Binder design against a DUF3572 domain-containing protein

The starting design is a 79-residue helical minibinder that lays its second and third helices, and the loop between them, against a DUF3572 domain-containing protein from a Hyphomicrobiales bacterium. All structures and binding changes described here are computational predictions, not laboratory measurements.

Target sequence: MKVVNRLKVPRTKSGLNFQEAETVGAAGFSFLASEPEYFSRFASITGIDLSDVAETAGTREFLGGVLEYLMNDESLLLSFCQNNNFQPASVRSAQLILSGNNSEH

Starting design: SEEIKKAYEELGEEIKELAKEAKGDEEAEEHALILEAVLESAQNSESMSESSLLFILDQNASNVRSASEILEERKRRRQ

The two are predicted to dock like this:
């Protein structure tokens, strides 16, 4: 871990904190739900049905999976970023944080 | 908070209304089910921050409005 973490509290969280990463994940989830075609493809590729979504989708693991899915489809990722005014690098950072990357280090 | 819970319940009722209006339109029926599942996932979350809950509420409400408008336009075109 770089010494930079001790110099600035906001930057010691690698430019995003967990709450910010969670919000990016939540935005991805809402974006996939904006059109039935987006969500149906996501569900088909990941093997998730709607009952799984209702019971578990608020978890960090699920939101990380949403961002991973978006990152594997460049056209969809760019549409998501444009609609929400995110940089693609921020989406990657959020995905790493949500997938269990420990920001304390 | 109690205010966020009430807002989620109100949006849930709007989604149920959308589902009723969507009968006979398979795509709209599917969309209503998706929006309901998204709302329920946020309501069931034990760990999601209030900021994220408010964001989902706002975005999902926008999605419900959009879905209703598309459905109403399709109904007008059929008549």
């Amino acid at each position: 871990m770089k010494v930079v973490n001790r110099l600035k509290v906001p930057r010691t969280k690698s430019g995003l904190n967990f709450q910010e990463a969670e919000t990016v994940g939540a935005a991805g989830f809402s974006f996939l739900a904006s059109e039935p075609e987006y969500f149906s493809r996501f569900a088909s590729i990941t093997g998730i049905d709607l009952s799984d979504v209702a019971e578990t989708a608020g978890t960090r693991e699920f939101l990380g999976g949403v961002l991973e899915y978006l990152m594997n489809d460049e056209s969809l990722l760019l549409s998501f970023c444009q609609n929400n005014n995110f940089q693609p690098a921020s989406v990657r950072s959020a995905q790493l944080i949500l997938s269990g990357n420990n920001s304390e280090h | 908070s109690e205010e966020i819970k009430k807002a989620y319940e109100e949006l849930g009722e709007e989604i149920k209304e959308l589902a009723k209006e969507a009968k006979g339109d398979e795509e709209a029926e599917e969309h209503a089910l998706i929006l309901e599942a998204v709302l329920e996932s946020a309501q069931n979350s034990e760990s999601m921050s209030e900021s994220s809950l408010l964001f989902i509420l706002d975005q999902n409400a926008s999605n419900v409005r959009s879905a209703s408008e598309i459905l109403e336009e399709r109904k007008r075109r059929r008549q």

The binder's second helix rests Ile34, Ala37, Val38 and Ser41 on a largely nonpolar patch that includes target Phe29, Ala33, Phe39, Leu50 and Val53. Its loop meets target Glu22 and Gly58, and its third helix follows the target helix from Glu22 to Ser34. Each mutant is made from, and compared with, the best design so far, called the incumbent.

Asn63His changes a third-helix residue that hydrogen-bonds to the backbone of target Ser30 and lies against target Ser34. Predicted binding is about the same. Histidine keeps both contacts and adds target Ala33, so either polar side chain seems to serve.

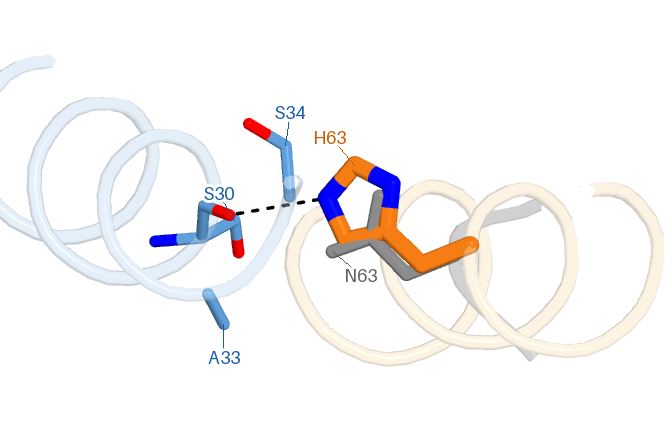
Asn63His beside target Ser30, Ala33 and Ser34, with the old side chain gray, the new one orange and target residues blue. The close-ups each come from a single predicted structure, whose polar contacts are dashed; the text goes by what most predictions agree on, which may be fewer bonds.

Leu33Met alters a second-helix residue that only grazes target Leu50. The mutant is level with the incumbent in predicted binding. Methionine rests more fully on Leu50, and binder Ser41 reaches target Val53, but the extra packing brings no evident benefit.

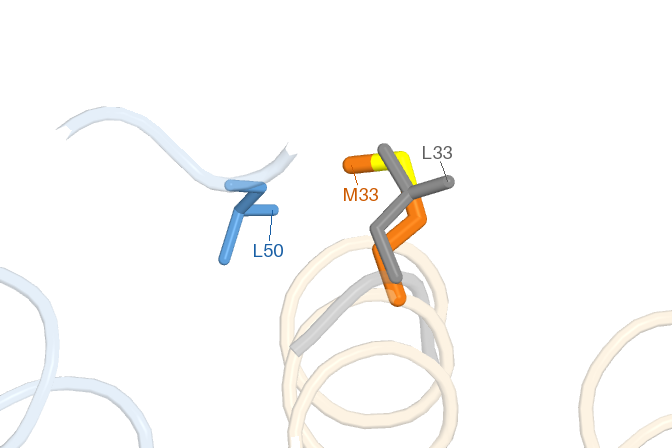
Leu33Met near target Leu50.

Glu27Ser shortens a second-helix side chain that lies against target Pro36. Predicted binding hardly moves. Serine all but loses the proline, suggesting that this contact contributes little.

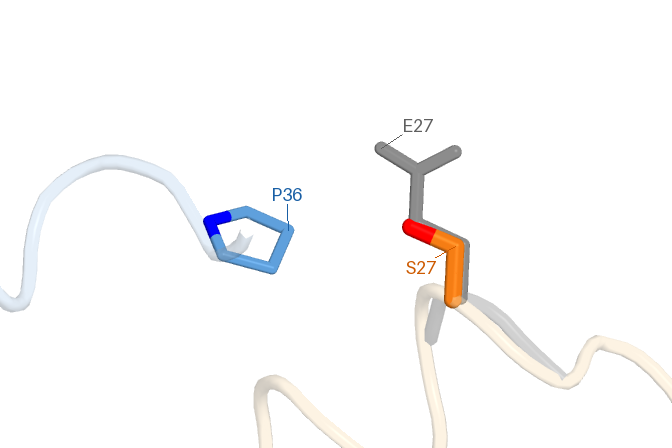
Glu27Ser near target Pro36.

One turn along, Glu30Ala replaces the hydrogen-bond partner of target Ser40. Again predicted binding holds steady. Alanine cannot make that bond and just brushes target Leu50. The binder shifts, with its Ile34 trading target Pro36 for Val53 and its Ala37 leaving target Leu50 and Val53. The bond appears dispensable, at least when the binder can resettle.

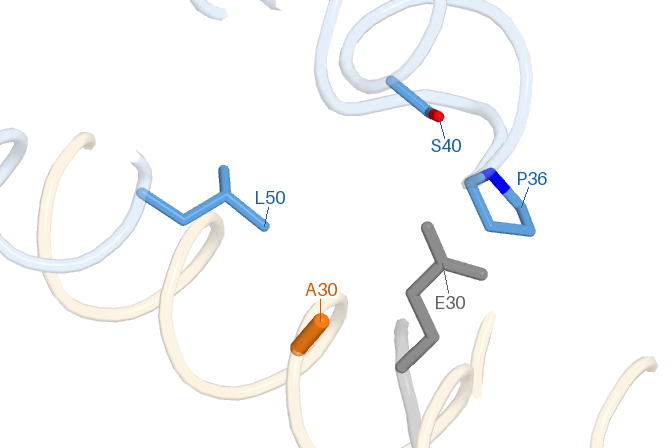
Ile-free Glu30Ala close-up with target Pro36, Ser40 and Leu50.

Ile56His changes the third-helix residue that sits on target Ala26. Predicted binding is much weaker. Histidine hydrogen-bonds to the backbone of target Thr23 and touches Thr23, Ala26 and Ala27, while the binder moves and gives up contacts with target Pro36, Ser40 and Leu50. A polar ring probably suits this small nonpolar surface poorly, despite its new bond.

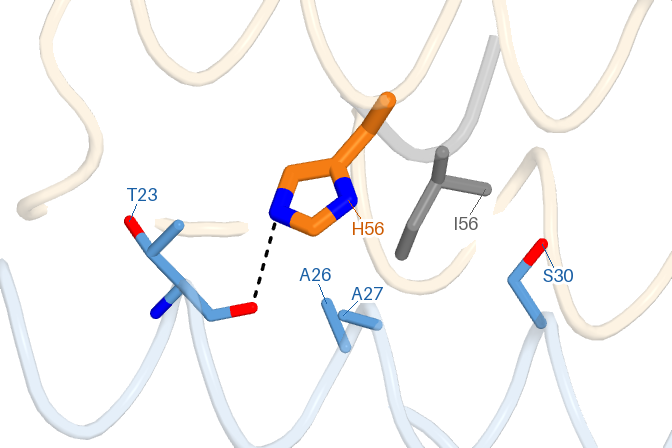
Ile56His with target Thr23, Ala26, Ala27 and Ser30.

His31Trp enlarges a second-helix residue that hydrogen-bonds to the backbone of target Ala33 and leans on target Pro36. There is no real change in predicted binding. The binder shifts, but tryptophan keeps the bond and spreads across target Ser34, Glu35 and Pro36. Its ring NH can evidently stand in for that of histidine.

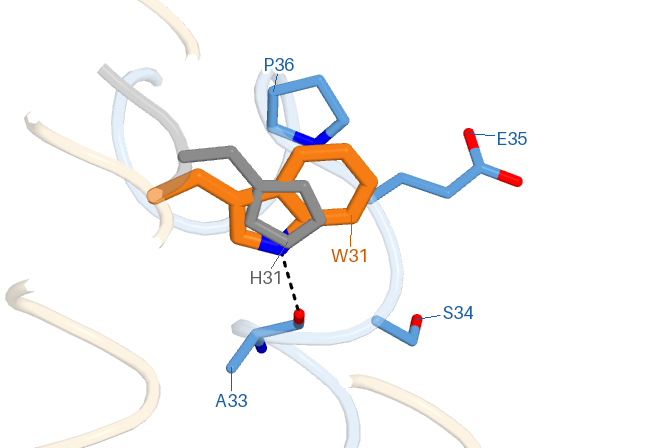
His31Trp with target Ala33, Ser34, Glu35 and Pro36.

Leu33Asn puts a polar group where the binder's leucine skims target Leu50. Predicted binding stays where it was. Asparagine makes the same faint contact, and together with the methionine result this suggests a peripheral position with little preference.

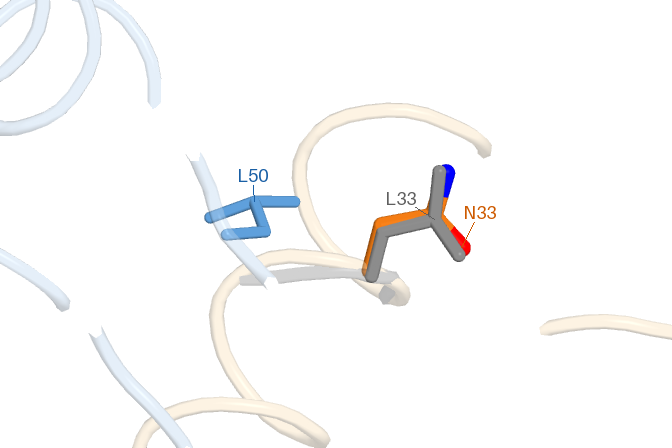
Leu33Asn near target Leu50.

Ile34Tyr changes a second-helix residue nestled among target Ala33, Pro36 and Phe39. This mutant's predicted binding is far weaker. Tyrosine keeps Phe39 and reaches target Leu50 but leaves Ala33 and Pro36. Binder Glu30, Ala37 and Ser41 also lose contacts, so the ring is probably too large to sit here without disturbing its neighbours.

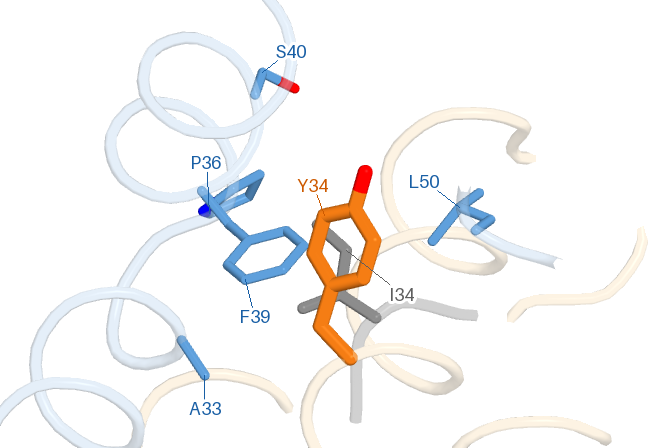
Ile34Tyr among target Ala33, Pro36, Phe39, Ser40 and Leu50.

Glu30Asp keeps the charge but shortens the side chain that bonds to target Ser40. Predicted binding matches the incumbent's. Aspartate lies against target Leu50 instead, and the binder moves much as it does with alanine, further evidence that the Ser40 bond is optional.

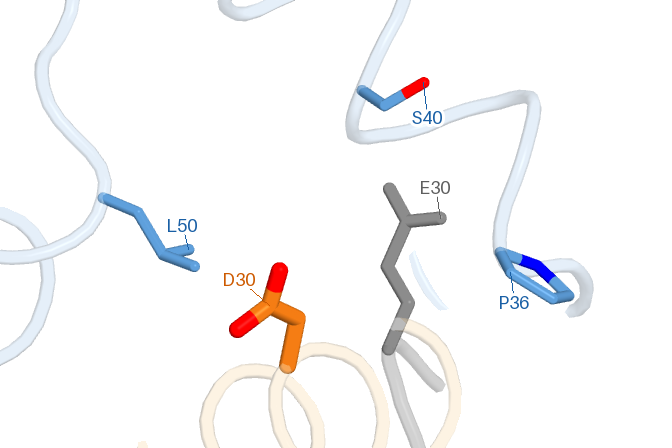
Glu30Asp with target Pro36, Ser40 and Leu50.

His31Phe revisits the histidine that touches target Pro36 and bonds to the backbone of target Ala33. Predicted binding is weaker. Phenylalanine covers the same three target residues as tryptophan but has no NH to donate, and binder Glu27 also leaves Pro36. Since both tolerated rings make the backbone bond, its loss is the likely cause.

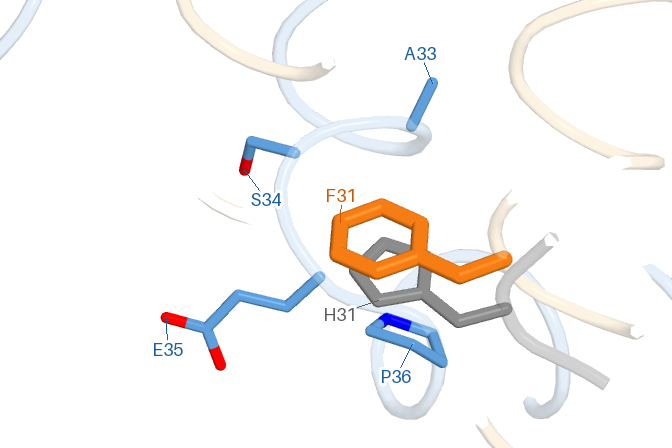
His31Phe with target Ala33, Ser34, Glu35 and Pro36.

Val38Tyr replaces the second-helix valine that rests on target Phe29. The result is much weaker predicted binding. Tyrosine still touches Phe29, adds target Ser30 and hydrogen-bonds to the backbone of target Ala26. However, binder Ser41 loses Phe29 and binder Ser52 loses its bond to target Thr23. Crowding at the centre of the interface is a plausible explanation.

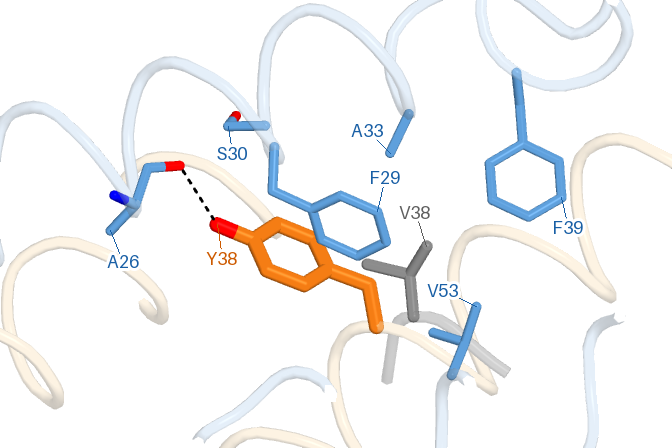
Val38Tyr among target Ala26, Phe29, Ser30, Ala33, Phe39 and Val53.

Asn44Arg changes the end of the second helix, where asparagine bonds to the backbone of target Ala54. Predicted binding is essentially unchanged. Arginine bonds to the backbone of target Ala57 instead as the binder shifts, so this edge seems to allow more than one arrangement.

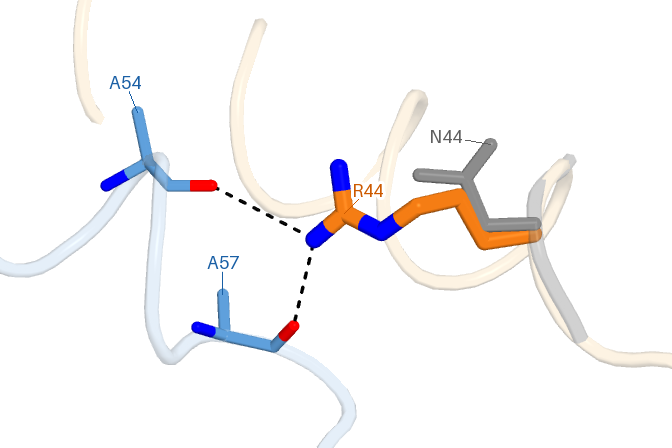
Asn44Arg with target Ala54 and Ala57, the old binder laid onto the new pose.

Leu35Asn alters a second-helix leucine in light contact with target Ala33. The mutant has weaker predicted binding. Asparagine gains a hydrogen bond to the Ala33 backbone, and the binder slips away from contacts with target Pro36, Ser40 and Leu50. Similar movements are harmless in other mutants, so the contacts do not explain the loss well. The leucine may help support the binder's own fold.

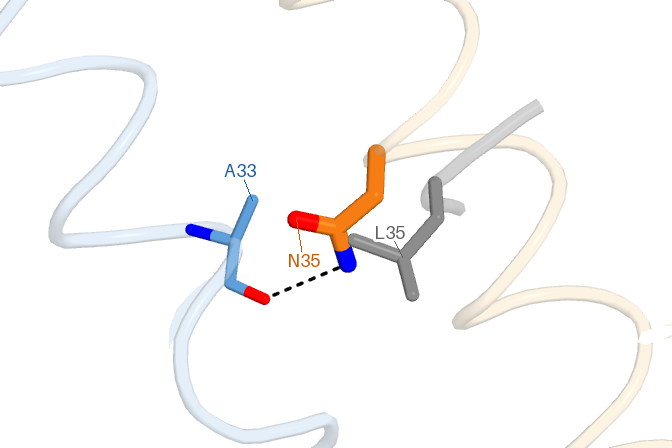
Leu35Asn near target Ala33.

Met48Leu changes the loop residue that lies against target Glu22 and Gly58. Predicted binding is stronger, and this mutant becomes the incumbent. Leucine touches the same two residues. Elsewhere, binder Ser47 gains a bond to the Gly58 backbone and binder Asn60 one to target Ser30, while binder Asn44 and Ser52 each lose a bond and binder Ser41 leaves target Phe29. The shorter, less flexible side chain may seat the loop better, though this mixed exchange leaves the cause uncertain.

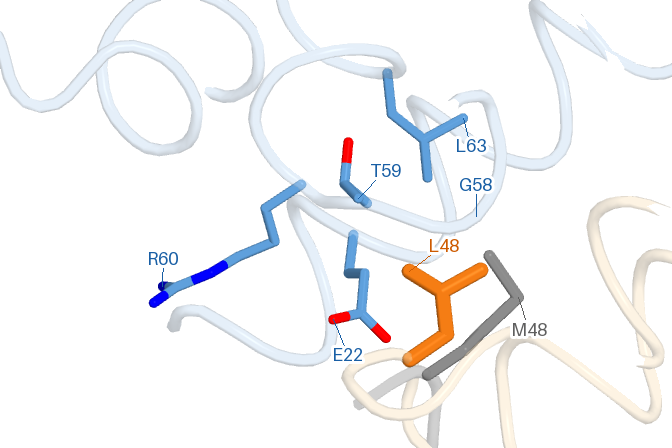
Met48Leu with target Glu22, Gly58, Thr59, Arg60 and Leu63.

Ser45Arg, made with Leu48 in place, replaces a loop serine that touches target Gly58 and bonds to its backbone. Predicted binding comes out weaker than the incumbent's. Arginine forms a salt bridge with target Glu22, bonds to the backbones of target Ala57 and Thr59, and touches target Leu63, but the Gly58 contacts are gone and the binder shifts. A small residue that lets the loop lie close may matter more than these added interactions.

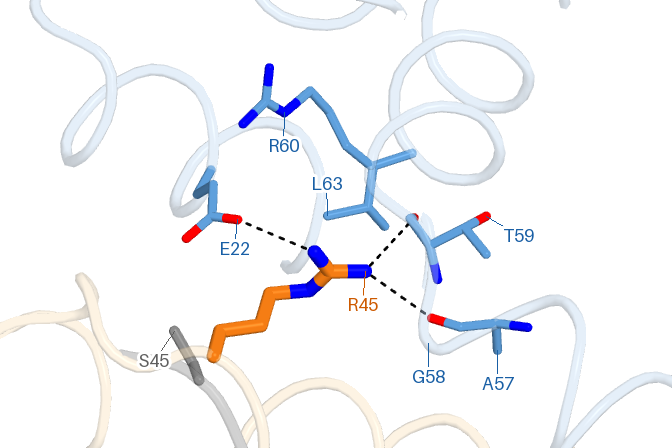
Ser45Arg with target Glu22, Ala57, Gly58, Thr59, Arg60 and Leu63, the old binder laid onto the new pose.

Phe55Leu, also made on the Leu48 design, changes a third-helix residue lying on target Thr23 and Ala27. It gives stronger predicted binding and takes over as the incumbent. Leucine sits on target Ala26 and Ala27, binder Ser49 picks up target Gln19, and binder Gln59 bonds to target Asn84. The smaller side chain probably lets the helix settle better against the two alanines.

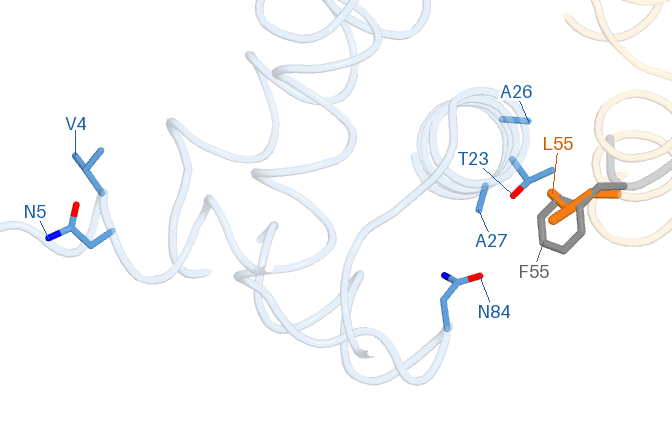
Phe55Leu with target Thr23, Ala26, Ala27 and Asn84.

The best design overall is Met48Leu + Phe55Leu, with a confidently modelled interface and stronger predicted binding than the start.

Final design: SEEIKKAYEELGEEIKELAKEAKGDEEAEEHALILEAVLESAQNSESLSESSLLLILDQNASNVRSASEILEERKRRRQ

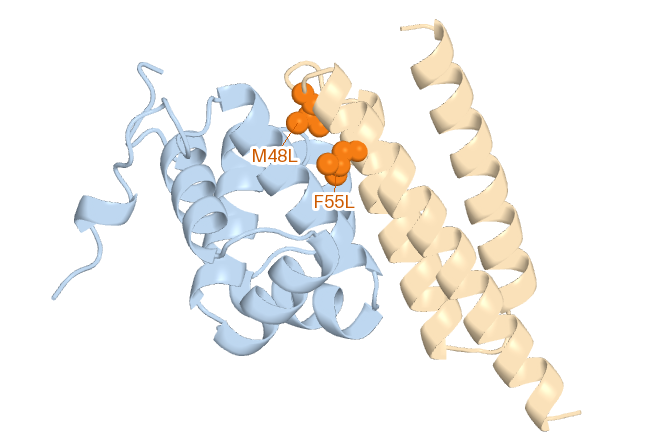
The final complex, with the target pale blue, the binder pale orange and the side chains of Met48Leu + Phe55Leu as orange spheres.

Against this target, the predictions favor compact nonpolar side chains at the heart of the interface. These are binder Ile34 and Val38 on the patch around target Phe29 and Phe39, binder Leu55 and Ile56 over target Ala26 and Ala27, and binder Leu48 beside target Glu22 and Gly58. They also favor a ring that can donate a hydrogen bond at binder position 31, serine at 45 and leucine at 35. Binder positions 27, 30, 33, 44 and 63 accept the substitutions tried without predicted gain. The changes to avoid are tyrosine at binder 34 or 38, histidine at 56, phenylalanine at 31, asparagine at 35 and arginine at 45. Several of these add hydrogen bonds yet weaken predicted binding, which suggests that a close fit counts for more here than extra polar contacts.